Engineer: The target is a sigma factor-like helix-turn-helix DNA-binding protein from Limosilactobacillus, possibly just one domain of it, and the binder is an antibody Fv.

The target sequence is: MDSKQQIKQAVQVSKLYYLDGATQAEIGKKLNLSRPTISRLLQFAREKNIVKISINDPLSNIEDLQHQLKKVSTKGCHY

The starting design is: VH: QVQLQQSGAEVKKPGESLKISCKGSGYTATYFVTGWVRQMPGKGLEWMGIISTYSGTTRYSPSFQGQVTISADKSISTAYMQWSSLKASDTAMYYCARKDIIYTGNIITISADAFDIWGQGTMVTVSS VL: DIQMTQSPSTLSASVGDRVTITCRASQSIGDNLAWYQQKPGKAPKLLIYQATTLHSGVPSRFSGSESGTEFTLTISSLQPDDFATYYCQQHDSYPLTFGQGTKLEIK

This is the structural model for those sequences.
Amino acid sequence: MDSKQQIKQAVQVSKLYYLDGATQAEIGKKLNLSRPTISRLLQFAREKNIVKISINDPLSNIEDLQHQLKKVSTKGCHY
Amino acid sequence: QVQLQQSGAEVKKPGESLKISCKGSGYTATYFVTGWVRQMPGKGLEWMGIISTYSGTTRYSPSFQGQVTISADKSISTAYMQWSSLKASDTAMYYCARKDIIYTGNIITISADAFDIWGQGTMVTVSS
Amino acid sequence: DIQMTQSPSTLSASVGDRVTITCRASQSIGDNLAWYQQKPGKAPKLLIYQATTLHSGVPSRFSGSESGTEFTLTISSLQPDDFATYYCQQHDSYPLTFGQGTKLEIK
Repeated sequence: MDSKQQIKQAVQVSKLYYLDGATQAEIGKKLNLSRPTISRLLQFAREKNIVKISINDPLSNIEDLQHQLKKVSTKGCHY
Repeated sequence: QVQLQQSGAEVKKPGESLKISCKGSGYTATYFVTGWVRQMPGKGLEWMGIISTYSGTTRYSPSFQGQVTISADKSISTAYMQWSSLKASDTAMYYCARKDIIYTGNIITISADAFDIWGQGTMVTVSS
Repeated sequence: DIQMTQSPSTLSASVGDRVTITCRASQSIGDNLAWYQQKPGKAPKLLIYQATTLHSGVPSRFSGSESGTEFTLTISSLQPDDFATYYCQQHDSYPLTFGQGTKLEIK
């Protein structure tokens, strides 16, 4: 799988997993991919900043989150 | 800060309908996934189902399929659970929980790969 | 359906003790496991996700580990605030399932 194809697949898997709420088992069935492959694609998506997991500090504000999003967005543009 | 406010406690009779709500407040997520959890008195947690506002997809536990209806209104950050005909065995605490999702078209941002935001619970008592 | 079996069902311990709670999945779930804490009359609170990742704001005395289908939650030095009921939850496959819970009691 070339790197362009891997990125596209990681984006597809991430949308199903995080946005649709599909489980790795459901995604594997839908895409005819093994669960270990789905897990690797989700990890790859995090490493490539397609997905970012951030924390909500109780004292945090929108500005801090917006800065994080801007930094990731400029790095991870895929259009 | 994101918070979930659930509708107030309910005392109902068997056969009555009920719709309870789970409303998010604080900064606005682009989308959300809301899960519903039942806890019968003195018992553990039971997953009932979820809804995604990105796709509108719902998923039910087999134990609750056909027993309840889960829905959402993204425009007011609210999810719902509805019974058409309550039973005494529906007496329980009902929690909602969420993953908030910020999606820019490039980047998906979420706080945890788990339900990390919980409502205060809605106690439903069904007795004759 | 994936069954999550927690042990023990009830655990009595003293402040300062090291406590371990175990959760076993009926089949492979990868790292798709979360730990929740629930105090009486309160909603569950996320402690750990992806089996070992400590959630933001959770004290570092909490930790998670995995080995195959066996998962553990450890509290390294029990504090008064830690007396609660603990649940594991798998999210590898629908229906999502919780363990039956472990009640951690003082004494």

Where is the site?

Analyst: With each chain numbered sequentially, rather than by an antibody scheme, CDR-H2 meets target Leu19 and Asp20. CDR-H3 covers the helix bearing target Lys15, Tyr17 and Tyr18, and pairs backbones with target Ile50, Lys52 and Ser54. The light chain reaches target Thr23, Gln24 and Arg35. All structures and outcomes here are computed, with no experimental support.

Engineer: The first step is heavy-chain Ile102Val + light-chain His91Tyr. Is it predicted to bind more strongly than the start, or more weakly?

Analyst: Neither; predicted binding is equivalent, so the start remains the running best. Light-chain His91 hydrogen-bonds to target Tyr17, which the tyrosine only grazes. Heavy-chain Asp113 switches from target Tyr17 to Tyr18, and new packing elsewhere may compensate. Heavy-chain position 102 makes no lasting contact either way.

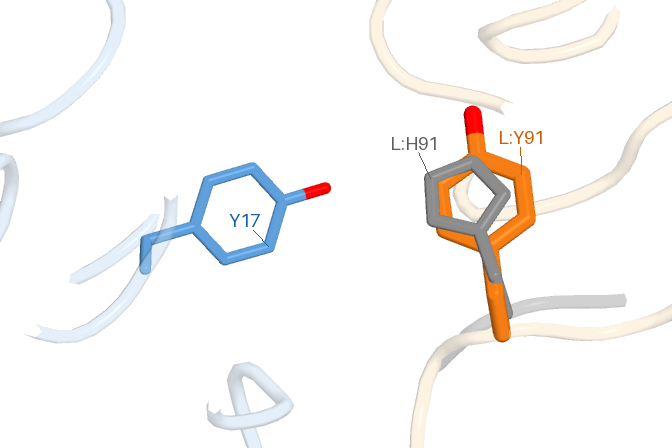
Light-chain His91Tyr beside target Tyr17, with the old side chain gray, the new one orange and the target blue. Only one of the repeated predictions is pictured each time, with dashes for its possible hydrogen bonds; a bond that most other predictions lack is treated as absent in the text.

Engineer: Is heavy-chain Tyr54His + Ile110Glu a stronger predicted binder than the running best?

Analyst: No, far weaker, so it is dropped. Heavy-chain Tyr54 rests against target Leu19, and heavy-chain Ile110 against target Tyr18 and Ile53. The variant cannot be placed reliably. Burying a carboxylate among those hydrophobic groups is plausibly costly, but the histidine may contribute too.

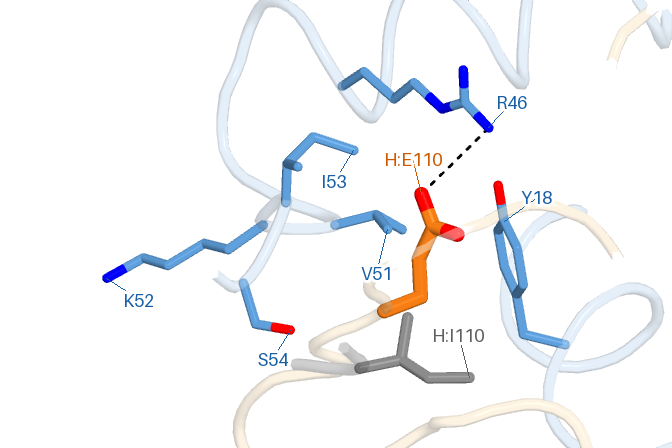
Heavy-chain Ile110Glu with target Tyr18, Val51, Lys52 and Ile53.

Engineer: How does heavy-chain Val33Ile + light-chain Asp92Glu affect recognition of the target?

Analyst: Predicted recognition improves, making this the running best. In CDR-L3, the longer glutamate keeps the salt bridge to target Arg35 and adds packing against it. In CDR-H1, isoleucine extends a glancing contact to target Asp20 and Gly21, while heavy-chain Thr57 gains a hydrogen bond to that aspartate. Either substitution could be responsible.

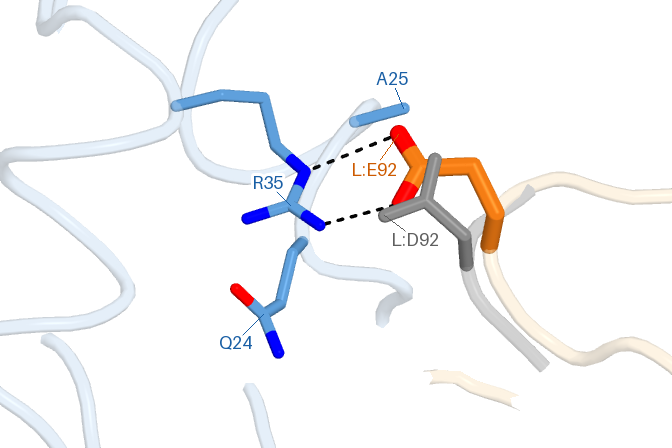
Light-chain Asp92Glu with target Gln24, Ala25 and Arg35.

Engineer: Give me a call on heavy-chain Arg59Phe + light-chain Tyr49Met: keep, cut, or indifferent?

Analyst: Indifferent; predicted binding is flat, and the running best stands. Heavy-chain Arg59 forms salt bridges with target Asp20 and Glu26, whereas phenylalanine lies against target Ala22 and Glu26. Heavy-chain Thr57 also loses its hydrogen bond, so packing may be offsetting lost polar contacts. The light-chain framework substitution removes only a faint touch on target Ile53.

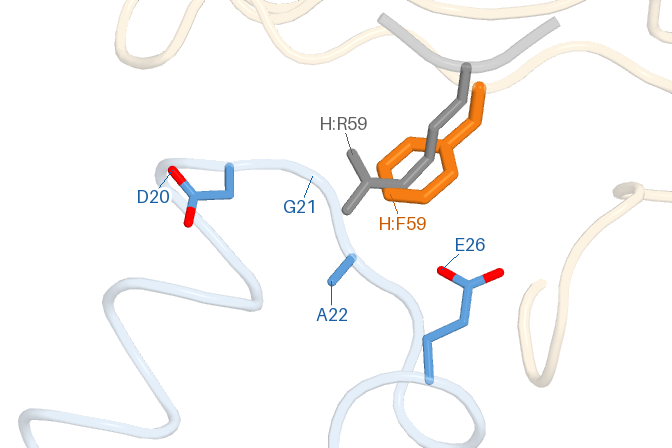
Heavy-chain Arg59Phe with target Asp20, Gly21, Ala22 and Glu26.

Engineer: Which better describes heavy-chain Ser111Asp + light-chain Leu96Gln: stronger than the running best, or weaker?

Analyst: Weaker in the prediction, so it is set aside. Heavy-chain position 111 skims target Ile53 and Ser54 either way, and light-chain position 96 loses a marginal contact with target Thr23. The cost may be indirect: light-chain Asn32 and His91 lose their hydrogen bonds to target Gln24 and Tyr17, respectively.

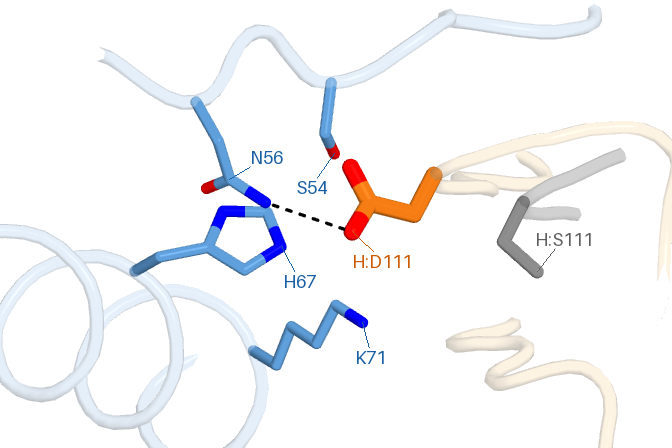
Heavy-chain Ser111Asp with target Ser54, Asn56, His67 and Lys71.

Engineer: Is heavy-chain Ser55Glu + Asp113Leu expected to bind more strongly?

Analyst: No, far more weakly, and neither substitution stays. Heavy-chain Ser55 hydrogen-bonds to target Asp20; glutamate puts a like charge beside it. Leucine at heavy-chain 113 contacts target Tyr18 and Ile53 but gives up the hydrogen bond to target Tyr17, which light-chain His91 also loses. Repulsion and lost bonds probably both matter.

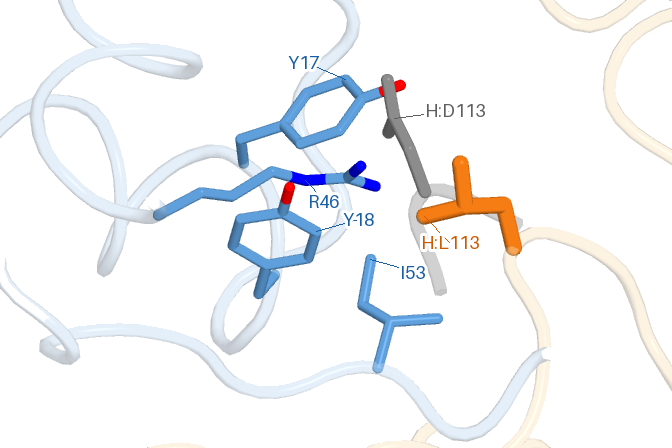
Heavy-chain Asp113Leu with target Tyr17, Tyr18, Arg46 and Ile53.

Engineer: Help me understand what heavy-chain Tyr103Leu + Ser111Thr does to recognition.

Analyst: Modelled recognition improves, and this becomes the running best. Leucine surrenders the tyrosine's hydrogen bond to target Lys15, but heavy-chain Asn106 now bonds to that lysine and settles against target Val11. The threonine and heavy-chain Tyr27 both engage target Asn56. Despite some losses elsewhere, CDR-H3 may sit better, though neither substitution is tested alone.

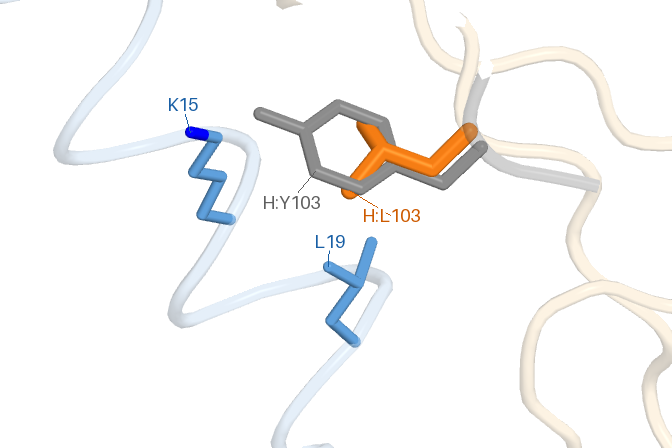
Heavy-chain Tyr103Leu with target Lys15 and Leu19.

Engineer: Keep, cut, or indifferent on light-chain Asn32Trp + Ser93His?

Analyst: Cut; predicted binding worsens. In CDR-L1, tryptophan trades a hydrogen bond to target Gln24 for packing against it and target Tyr17. The histidine, like the serine, only brushes the target. Light-chain His91 loses its bond to target Tyr17, and both heavy-chain contacts with target Asn56 vanish, suggesting the added bulk disturbs the fit.

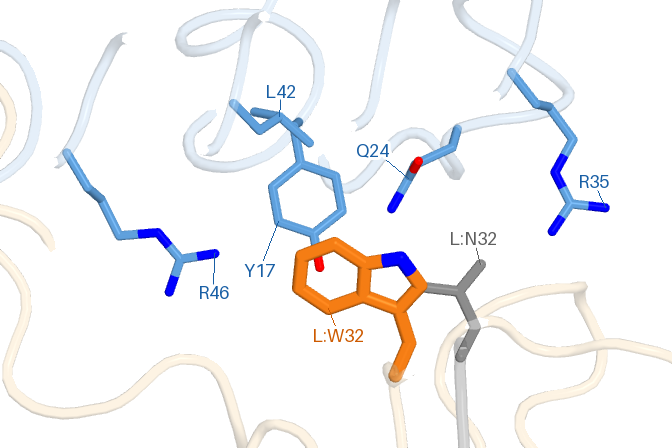
Light-chain Asn32Trp with target Tyr17, Gln24 and Arg35.

Engineer: Is heavy-chain Leu103Ser + Thr109Ile a stronger binder than the running best, or a weaker one?

Analyst: A weaker one, as modelled, so it is discarded. Serine retains only the light touch on target Leu19. The threonine skirts target Lys52 and Ser54, whereas isoleucine meets target Leu65 in a shifted pose. Contacts with target Lys52 and Asn56 are lost elsewhere, which may outweigh the new one.

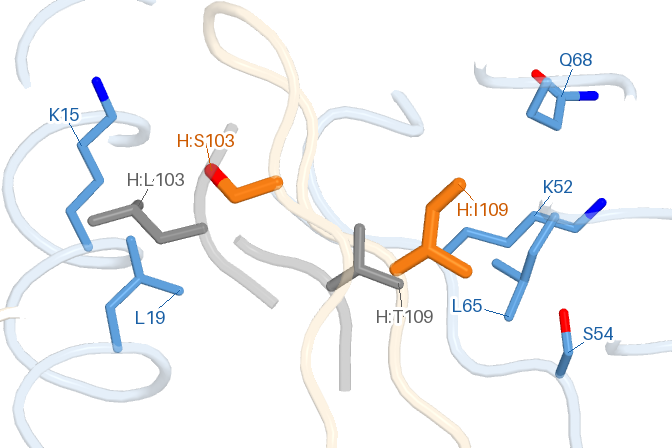
Heavy-chain Leu103Ser + Thr109Ile with target Lys15, Leu19, Lys52, Ser54 and Leu65.

Engineer: Does heavy-chain Tyr54Phe + light-chain Tyr94Met bind more strongly than the running best?

Analyst: No, it is predicted weaker and is not kept. Phenylalanine preserves the packing against target Leu19. Methionine still meets target Thr23 but loses the tyrosine's hydrogen bond to the target Gly21 backbone and its contact with target Glu26. That makes the light-chain substitution the likelier cause.

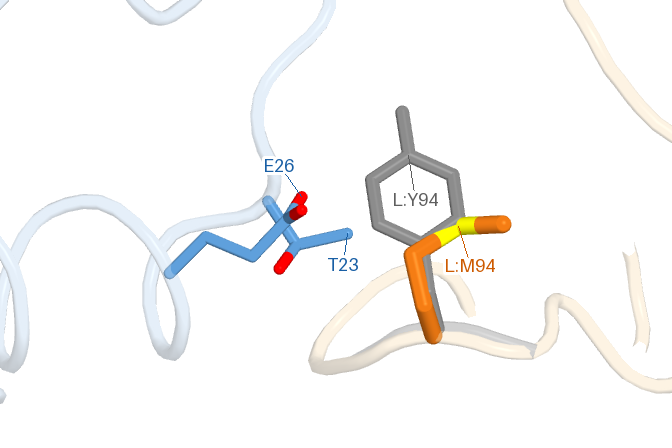
Light-chain Tyr94Met with target Thr23 and Glu26, the old binder overlaid on the new pose.

Engineer: What happens to recognition with heavy-chain Ile110Phe + light-chain Gln50Tyr?

Analyst: Predicted recognition suffers greatly, so the running best holds. Phenylalanine loses the isoleucine's packing against target Tyr18 and Val51, and its backbone bonds slide from target Lys52 and Ser54 to Ser54 and Asn56. In the shifted pose, light-chain position 50 leaves target Arg46 for Lys75 and Gly76. Perhaps the larger rings cannot fit the original strand alignment.

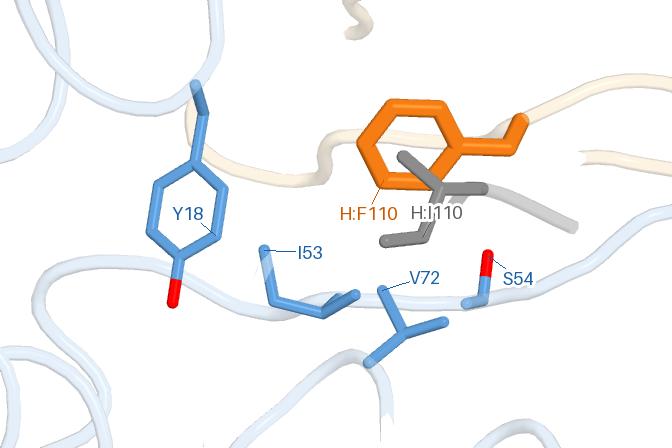
Heavy-chain Ile110Phe with target Tyr18, Ile53, Ser54 and Val72, the old binder overlaid on the new pose.

Engineer: Your call on heavy-chain Tyr27Lys + Asn106Asp: keep, cut, or indifferent?

Analyst: Keep; computed binding improves, giving a new running best. Aspartate turns the hydrogen bond with target Lys15 into a salt bridge while staying against target Val11. Heavy-chain positions 27 and 111 let go of target Asn56, and light-chain Ser56 bonds to its backbone instead. The charge pair is a plausible explanation, though not an isolated one.

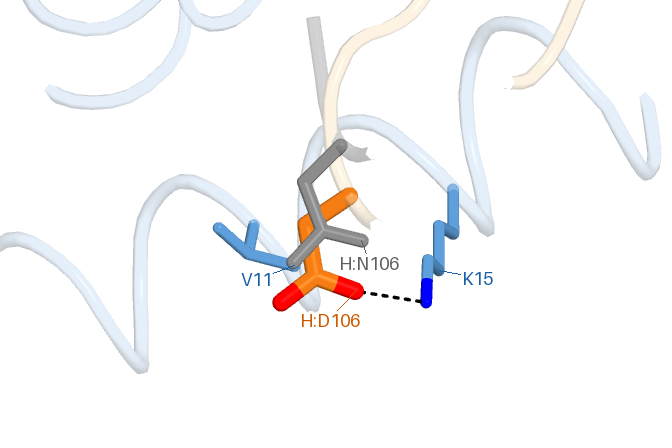
Heavy-chain Asn106Asp with target Val11 and Lys15.

Engineer: Which describes heavy-chain Asp106Trp + light-chain Ser56Tyr: stronger or weaker?

Analyst: Far weaker by prediction, so both are rejected. Tryptophan still meets target Val11 but cannot form the salt bridge with target Lys15. In CDR-L2, tyrosine exchanges hydrogen bonds to the backbone of target Asn56 and Asp57 for packing against target Ile55. Aromatic bulk seems a poor replacement for these polar contacts.

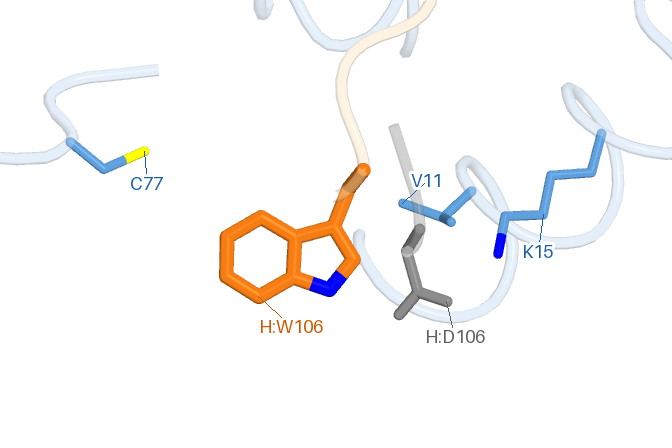
Heavy-chain Asp106Trp with target Val11, Lys15 and Cys77.

Engineer: Is heavy-chain Ser52Lys + Ile107Leu a stronger predicted binder?

Analyst: No, far weaker, and the running best is unchanged. Heavy-chain Ser52 hydrogen-bonds to the target Leu19 backbone, and heavy-chain Ile107 lies against target Ile50 and Lys52. The variant has no dependable pose, so its contacts cannot explain the result. Lysine may simply be too long for the serine's place.

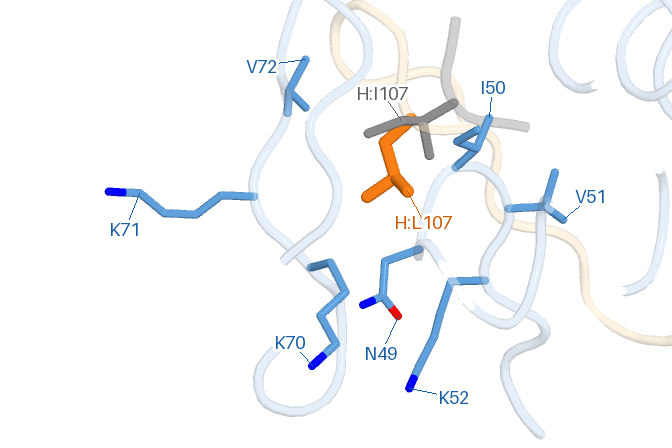
Heavy-chain Ile107Leu with target Asn49, Ile50, Val51 and Lys52.

Engineer: How does recognition respond to heavy-chain Ser55Arg + Gly105Thr?

Analyst: It suffers badly in the prediction, and neither is carried forward. Arginine replaces the hydrogen bond to target Asp20 with a salt bridge, but heavy-chain Arg59 loses its own bridge there. Heavy-chain position 105 stays out of contact, yet neighbouring Asp106 loses target Val11 and Lys15. The arginines may compete, or the loop may need glycine's flexibility.

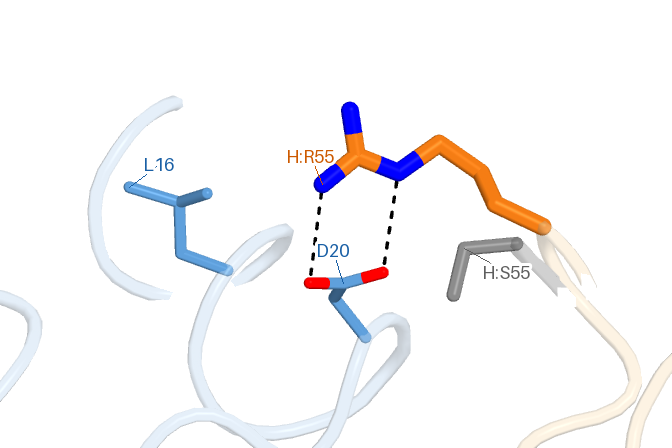
Heavy-chain Ser55Arg with target Leu16 and Asp20, the old binder overlaid on the new pose.

Engineer: Keep, cut, or indifferent for heavy-chain Thr57Arg + light-chain Glu92Asp?

Analyst: Indifferent; expected binding is flat, so the running best stays. Arginine swaps a hydrogen bond to target Asp20 for salt bridges with it and target Glu26. Aspartate keeps the bridge to target Arg35 and regains a backbone bond to target Thr23. Extra charge pairs may gain little once the cost of shedding water is paid.

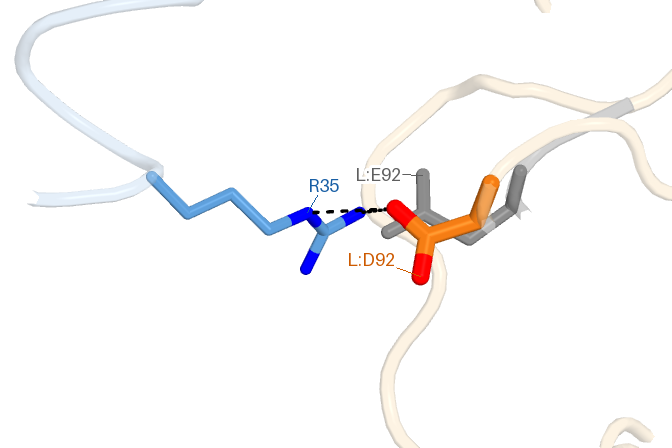
Light-chain Glu92Asp with target Arg35.

Engineer: Is heavy-chain Ile101Val + Ile107Pro stronger than the running best, or weaker?

Analyst: Far weaker, as computed, so it is dropped. Valine still meets target Leu19, and proline adds target Val51 to the isoleucine's contacts. However, heavy-chain Asp106 loses target Val11 and Lys15, and heavy-chain Ile108 loses target Tyr18. Proline's constrained backbone may misplace its neighbours.

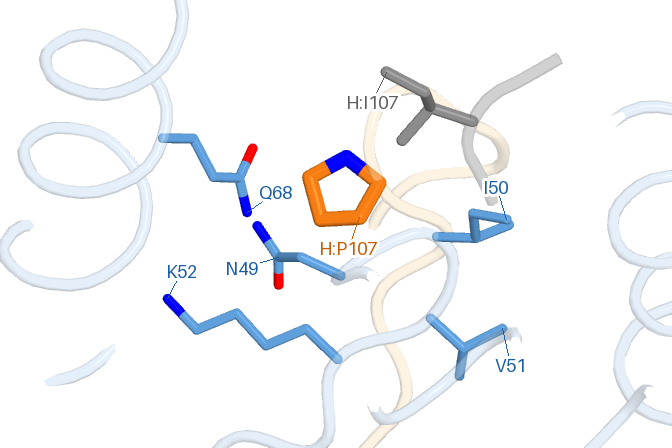
Heavy-chain Ile107Pro with target Ile50, Val51 and Lys52.

Engineer: Which design is best overall?

Analyst: The one carrying heavy-chain Tyr27Lys + Val33Ile + Tyr103Leu + Asn106Asp + Ser111Thr and light-chain Asp92Glu. It is predicted to bind far better than the start, with a confidently modelled interface.

Its sequence is: VH: QVQLQQSGAEVKKPGESLKISCKGSGKTATYFITGWVRQMPGKGLEWMGIISTYSGTTRYSPSFQGQVTISADKSISTAYMQWSSLKASDTAMYYCARKDIILTGDIITITADAFDIWGQGTMVTVSS VL: DIQMTQSPSTLSASVGDRVTITCRASQSIGDNLAWYQQKPGKAPKLLIYQATTLHSGVPSRFSGSESGTEFTLTISSLQPDDFATYYCQQHESYPLTFGQGTKLEIK

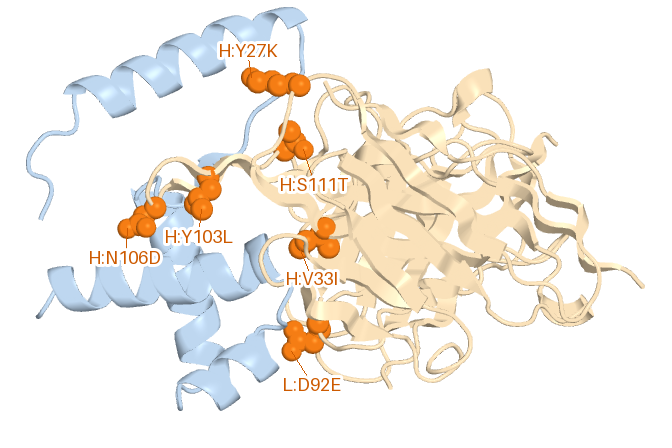
The final complex, with the target pale blue, the binder pale orange and side chains that differ from the start as orange spheres.

Engineer: What does this target want from a binder?

Analyst: The predictions favor a CDR-H3 that pairs with the target's strand and presents branched aliphatic side chains, as heavy-chain Ile107, Ile108 and Ile110 do. They favor a small acid at heavy-chain 106 facing target Lys15, and hydrogen-bonding partners near target Tyr17, such as heavy-chain Asp113. Around target Leu19 and Asp20, they favor serines at heavy-chain 52 and 55, while positions 57 and 59 appear more tolerant. On the light chain, they favor Ser56 and Tyr94 for bonding to the target backbone, and either acid at 92 for target Arg35.

Because the substitutions come in pairs, these individual preferences are inferences. The predictions argue against charge or an aromatic ring at heavy-chain 110, long charged residues at heavy-chain 52 and 55, proline at heavy-chain 107, and bulky aromatics in place of small polar contacts. Above all, they favor designs that keep the strand pairing aligned and target Lys15 engaged.